# Side-chain replacements in a nanobody directed at the HPr domain of DhaM

The target is the HPr domain of DhaM, the phosphoryl donor subunit of the PEP-dependent dihydroxyacetone kinase of Pantoea ananatis. The site consists mainly of strands and their connecting loops, bordered by a helix.

Target sequence: ARSVTVTIRNHHGLHVRPASRLVAALAGMNADLVLEKQGQCVKPDSLNQIALLQVRCHDAVTLSASGPDAERALAAFESLAAEDFGEH

Starting binder, a nanobody of 121 residues: QVQLVESGGGVVQPGRSLRLSCAASGFLSSFYSIGWYRQAPGKQRELVARIFTRDGDINYADSVKGRFTISRDNSKNTMYLQMNSLKPEDTAVYYCAALEPEGPYVFKAHWGQGTQVTVSS

Nothing here is measured: structures are predicted, and outcomes rest on a computed interface score. Numbering is sequential along each chain, following no antibody scheme. Each candidate derives from the best design so far, called the template.

Initially, binder Tyr32, Phe52, Leu99 and Phe107 gather around target Val34, while binder Arg50 and Arg54 form salt bridges with target Glu36 and Asp32, respectively.

## 1. Asn59 to Tyr and Phe107 to Leu

Replacing binder Asn59 with Tyr in CDR2 and Phe107 with Leu in CDR3 leaves the score about level, so the template stands. Tyr59 trades hydrogen bonds to the backbone of target Ala1 and Arg2 for packing against Ser3. Whereas Phe107 spans target Val34, Cys41, Val42 and Lys43, leucine reaches only Lys43. New contacts, including a salt bridge from binder Asp57 to target Arg2, may compensate.

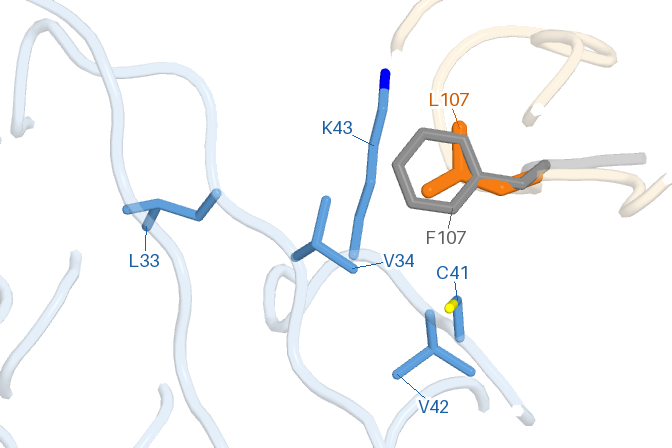
Phe107 to Leu, with the old side chain gray, the new one orange, and target residues including Val34, Cys41 and Lys43 blue. Each close-up shows one of several predicted models, with close polar atoms joined by dashes; a bond that most other predictions lack is treated as absent in the text.

## 2. Ile58 to Thr and Leu99 to Tyr

With Ile58 to Thr in CDR2 and Leu99 to Tyr in CDR3, the binder scores far below the template. Ile58 only grazes target Ala1, but Leu99 rests against target Val34 and Cys41. A larger ring may crowd that patch, although no reliable complex is predicted and the two effects cannot be separated.

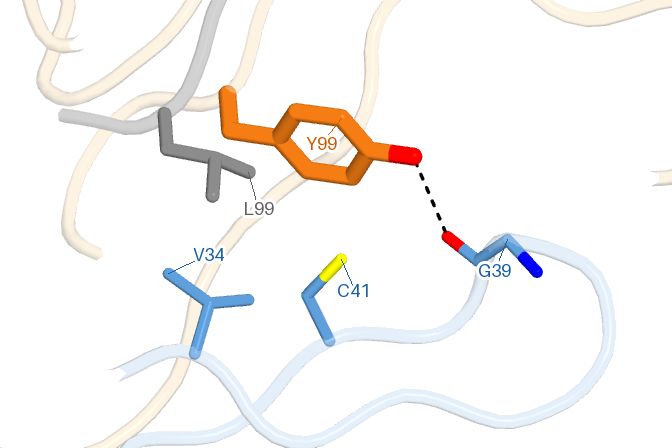
Leu99 to Tyr beside target Val34, Gly39 and Cys41.

## 3. Asp57 to Tyr and Phe107 to His

The candidate combining Asp57 to Tyr in CDR2 with Phe107 to His is far inferior by the score. Its placement is uncertain. The replacements remove a carboxylate that hydrogen-bonds to target Ser66 and make the ring facing target Val34 and Cys41 more polar; either could be costly.

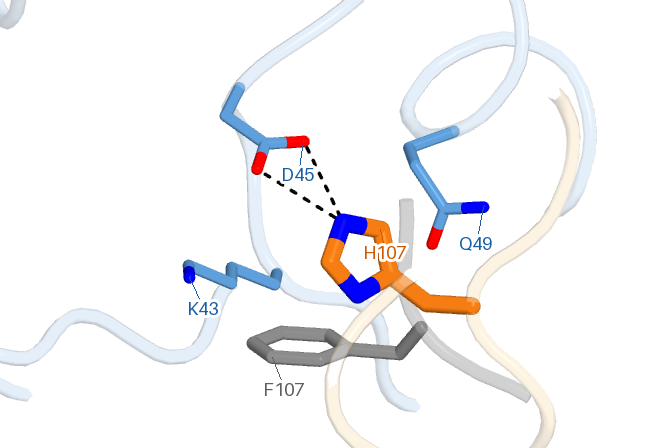
Phe107 to His near target Lys43, Asp45 and Gln49, with the old binder laid onto the new pose.

## 4. Tyr32 to Glu and Phe52 to Gln

Changing binder Tyr32 to Glu in CDR1 and Phe52 to Gln in CDR2 drops the score far below the template's. Both original rings cover target Asp32 and Val34, and Phe52 extends across Ser64, Ala65 and Ser66. No dependable pose emerges, plausibly because aromatic packing is lost and glutamate brings a like charge toward target Asp32.

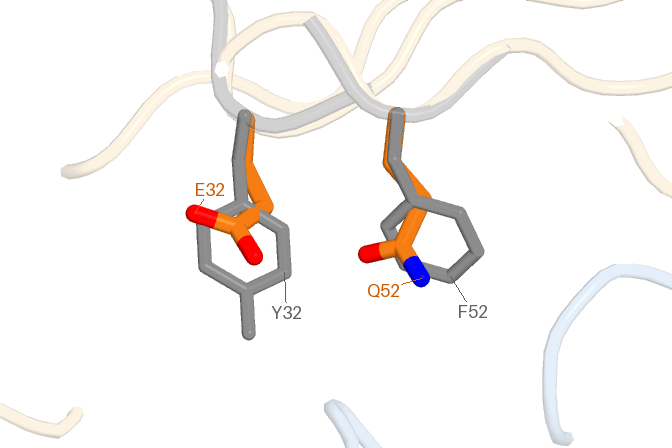
Phe52 to Gln and Tyr32 to Glu, with the old binder superimposed on the new pose.

## 5. Ile58 to Thr

On its own, binder Ile58 to Thr scores below the template. A marginal contact with target Ala1 gives way to an equally faint one with Arg2. Nearby, binder Asp57 stops packing against target Ser66, while binder Asp55 gains a hydrogen bond to it. These mixed shifts do not explain the decline.

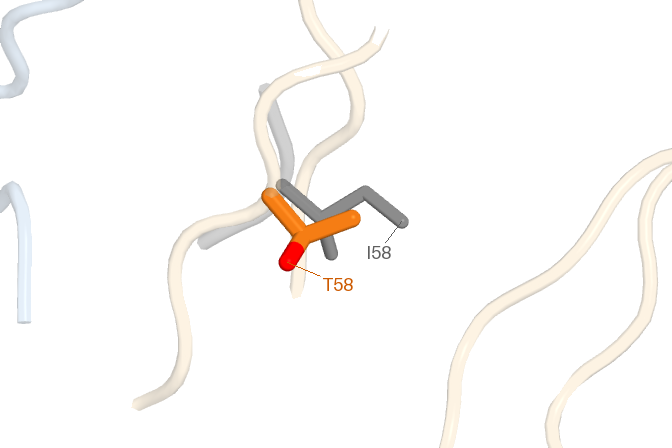
Ile58 to Thr, with no target residue close enough to be drawn.

## 6. Phe52 to Thr and Asp55 to His

The CDR2 replacements Phe52 to Thr and Asp55 to His give a much inferior score. The binder cannot be placed with confidence. Since Asp55 merely brushes target Ser66 and Gly67, the likelier cause is the loss of the broad Phe52 ring, whose footprint a short threonine can hardly fill.

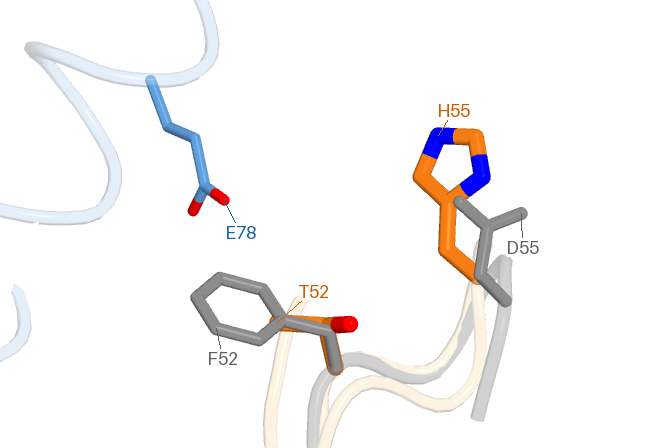
Phe52 to Thr and Asp55 to His with target Glu78, the old binder overlaid on the new pose.

## 7. Phe107 to Val

Binder Phe107 to Val scores on a par with the template and is not retained. Like leucine, valine keeps only the contact with target Lys43, and binder Asp57 again gains a salt bridge to target Arg2. A smaller hydrophobic side chain thus appears sufficient here.

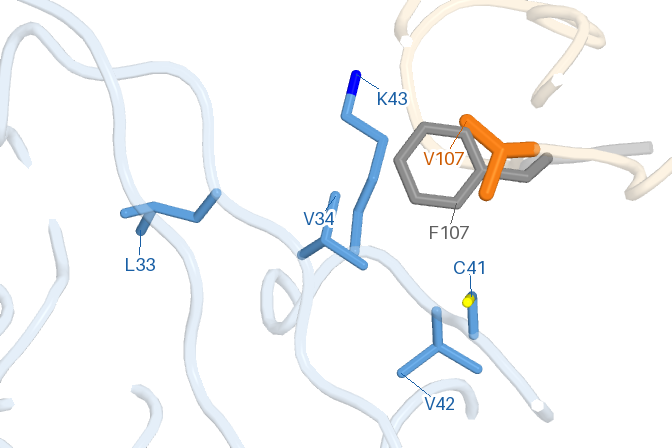
Phe107 to Val with target Val34, Cys41, Val42 and Lys43.

## 8. Leu99 to Phe

The single replacement Leu99 to Phe puts the binder far below the template in score. Phenylalanine preserves hydrophobicity, so shape is the likelier difficulty: in this template, a rigid ring may not fit where leucine meets target Val34 and Cys41. The predicted arrangement is too uncertain to confirm this.

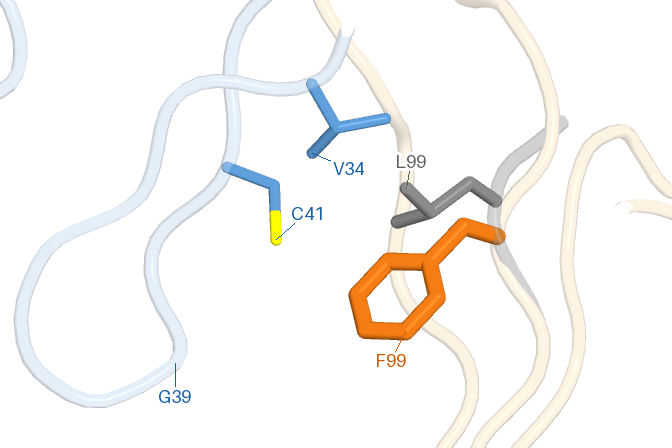
Leu99 to Phe alongside target Val34, Gly39 and Cys41.

## 9. Phe52 to Tyr and Arg54 to Gln

Pairing Phe52 to Tyr with Arg54 to Gln in CDR2 is greatly inferior by the score. Tyrosine adds a hydroxyl to a ring lying against the target's strands, and glutamine removes the charge paired with target Asp32. Without a trustworthy pose, neither can be singled out.

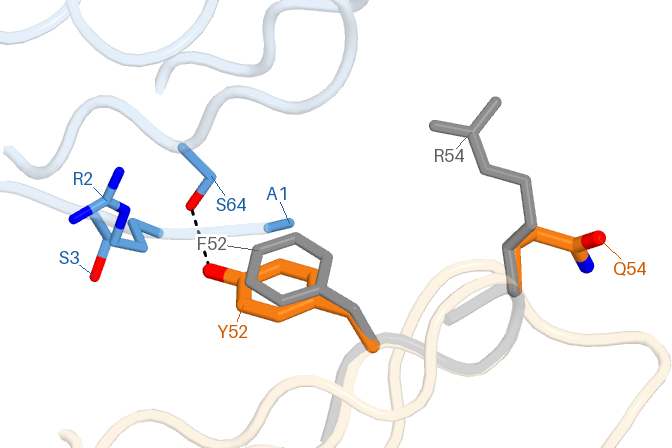
Phe52 to Tyr and Arg54 to Gln near target Ala1, Arg2, Ser3 and Ser64, with the old binder laid onto the new pose.

## 10. Arg54 to Lys and Ile58 to Thr

Carrying Arg54 to Lys and Ile58 to Thr, this candidate scores above the template and takes its place. Lys54 scarcely reaches target Asp32, so the salt bridge disappears. However, the Thr58 backbone now hydrogen-bonds to that of target Ala1, binder Asn59 to the backbone of target Ala65, and binder Arg50 to target Ser64. Because Thr58 alone lowers the score, the gain depends on Lys54, by itself or in combination, perhaps because CDR2 can settle differently.

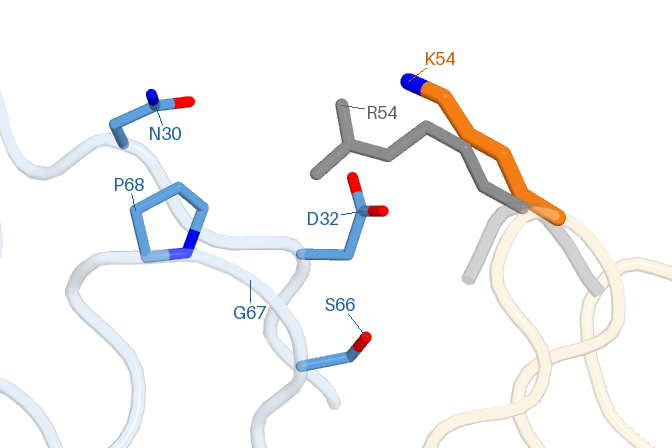
Arg54 to Lys with target Asn30, Asp32 and Ser66.

## 11. Tyr105 to Ser

Tyr105 to Ser, in CDR3, is superior by the score and is carried forward. In the current template the tyrosine lies against target Gln49. Serine keeps that contact and adds a hydrogen bond to target Asp45, while the backbone of binder Pro104 bonds to target Lys43. A smaller residue may let the loop approach this polar edge more closely.

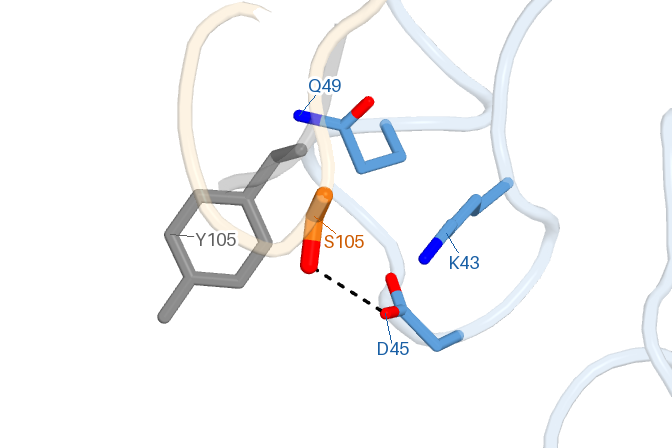
Tyr105 to Ser beside target Lys43, Asp45 and Gln49.

## 12. Leu99 to His

Changing binder Leu99 to His lifts the score above the template's, and the replacement is kept. Histidine gives up target Val34, stays against Cys41 and hydrogen-bonds to the backbone of Gly39. The backbone bond to target Lys43 also passes from binder Pro104 to Ser105. A compact polar ring seems to suit this loop by combining packing with hydrogen bonding.

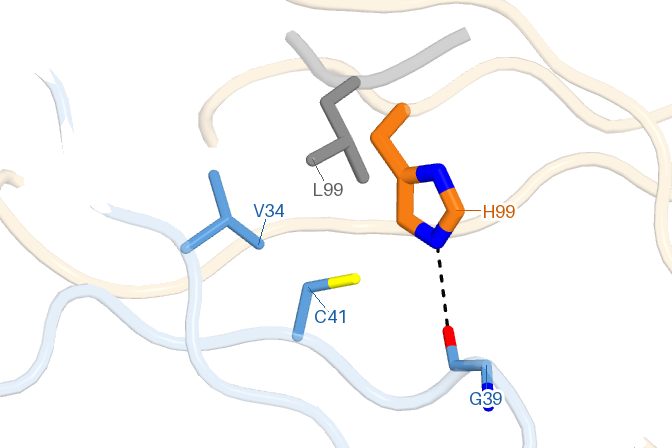
Leu99 to His with target Val34, Gly39 and Cys41.

## 13. His99 to Tyr and Ser105 to Gly

Together, binder His99 to Tyr and Ser105 to Gly score slightly above the template, and both are adopted. Tyr99 preserves the bond to target Gly39 and packs against both Gly39 and Cys41. Gly105 loses the contacts with target Asp45 and Gln49 but keeps the backbone bond to Lys43, and the backbone of binder Pro104 now bonds to target Gln49.

Tyr99 also occurs in candidate 2, which scores far below the start. Its effect therefore seems to depend on context, possibly on a small residue at binder position 105 or on the altered CDR2.

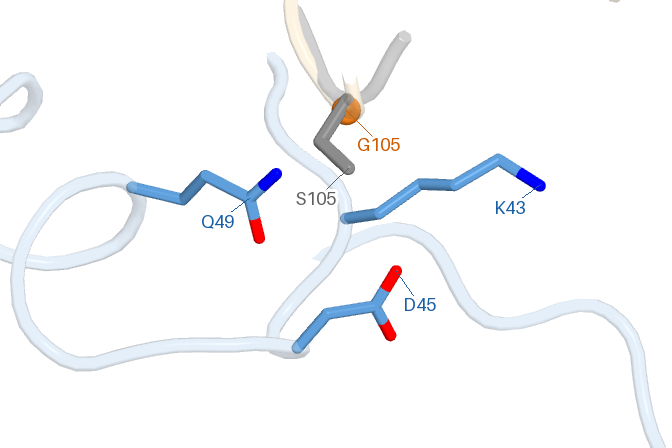
Ser105 to Gly near target Lys43, Asp45 and Gln49.

## 14. Phe52 to Ser and Phe107 to Asp

A binder bearing Phe52 to Ser and Phe107 to Asp is far inferior by the score. No convincing complex is predicted. Serine probably leaves target Val34 less covered, while aspartate introduces a charge where a nonpolar ring meets target Cys41, Val42 and Lys43.

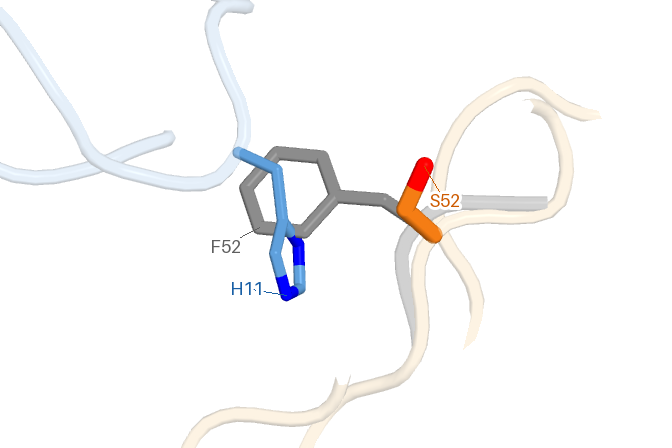
Phe52 to Ser with target His11, the old binder superimposed on the new pose.

## 15. Asp57 to Thr

The score is essentially unchanged by binder Asp57 to Thr, and the template remains. Threonine still sits against target Ser66 but lacks the hydrogen bond to it, suggesting that this bond and the negative charge are dispensable. Elsewhere, binder Asn59 gains packing with target Ser3, and binder Tyr99 loses packing with target Gly39.

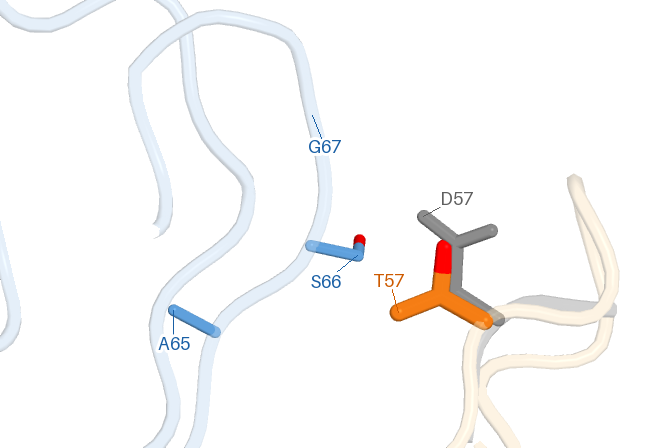
Asp57 to Thr beside target Ala65, Ser66 and Gly67.

## 16. Pro104 to Arg and Phe107 to Tyr

The CDR3 replacements Pro104 to Arg and Phe107 to Tyr score about level with the template and are not adopted. Position 104 bonds to target Gln49 through its backbone, which may explain its tolerance. Tyr107 retains the ring's packing and adds a backbone bond to target Cys41, perhaps offset as binder Tyr32 and Leu47 lose contact with target Lys43 and Glu36, respectively.

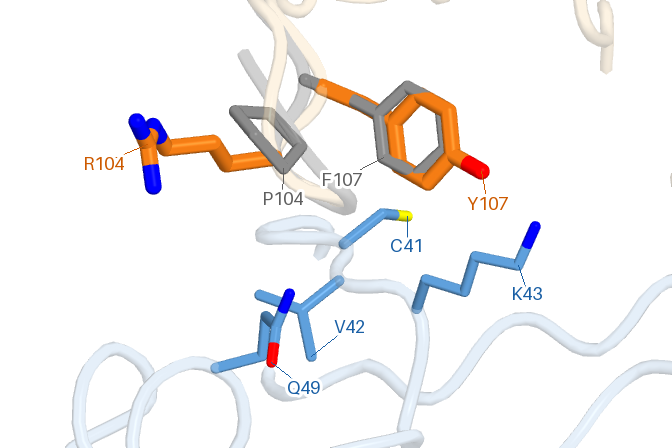
Phe107 to Tyr and Pro104 to Arg with target Cys41, Val42, Lys43 and Gln49.

## 17. Tyr99 to Trp

Binder Tyr99 to Trp scores far below the template. Tryptophan is bulkier and lacks the tyrosine hydroxyl, so it may neither fit against target Cys41 nor reproduce the bond to Gly39. This remains an inference, as the binder's position is poorly defined.

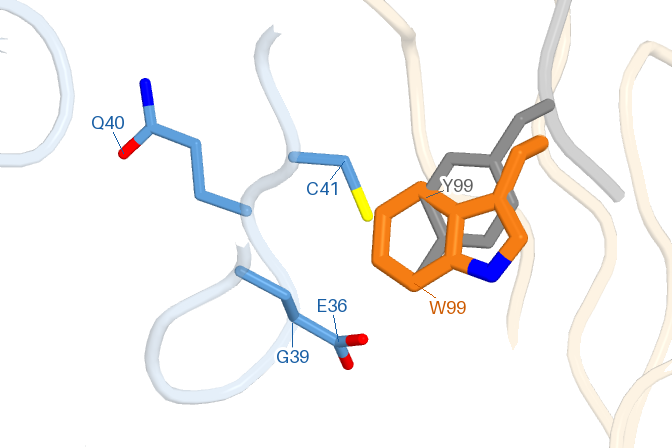
Tyr99 to Trp among target Glu36, Gly39, Gln40 and Cys41.

## The resulting design and what the predictions favor

Candidate 13 is the best overall, scoring far above the start with a confidently predicted interface. Its net replacements are Arg54 to Lys, Ile58 to Thr, Leu99 to Tyr and Tyr105 to Gly.

Final sequence: QVQLVESGGGVVQPGRSLRLSCAASGFLSSFYSIGWYRQAPGKQRELVARIFTKDGDTNYADSVKGRFTISRDNSKNTMYLQMNSLKPEDTAVYYCAAYEPEGPGVFKAHWGQGTQVTVSS

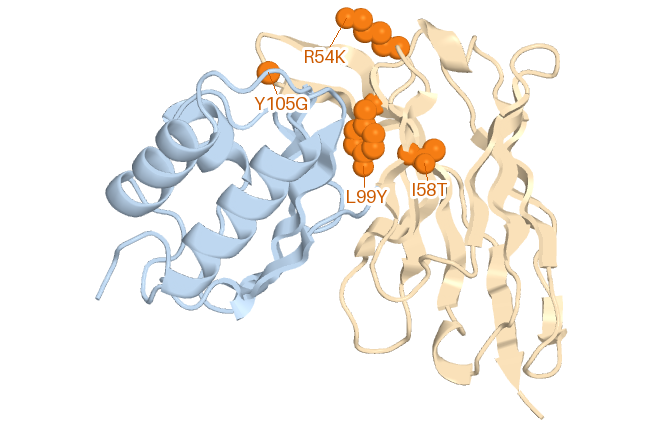
The final complex, with the target pale blue, the binder pale orange and side chains that differ from the start as orange spheres.

The predictions favor aromatic cover of target Asp32 and Val34 by binder Tyr32 and Phe52. Every candidate that replaces Phe52 scores far lower, although each carries a second replacement. Around this core, binder Arg50 and framework Tyr37 make polar contacts with target Glu36, and framework Gln44 with target Gln38; these positions are untested.

Backbone hydrogen bonds secure the modelled edges, joining binder Thr58 and Tyr60 to the target's N-terminus, and binder Pro104 and Gly105 to target Gln49 and Lys43. In the binder, the score favors Lys54 together with Thr58, and a small residue at 105. Position 107 accepts Phe, Tyr, Leu or Val in the backgrounds tried. With the favored residues at 54, 58 and 105 in place, position 99 does best with His or Tyr, which can hydrogen-bond to the backbone of target Gly39.

The predictions argue against Thr58 alone, Trp99, and Phe or Tyr at 99 in the starting background. Less certainly, since the evidence comes from paired replacements, they disfavor Glu32, Tyr57, His or Asp at 107, and any departure from the binder's Phe52.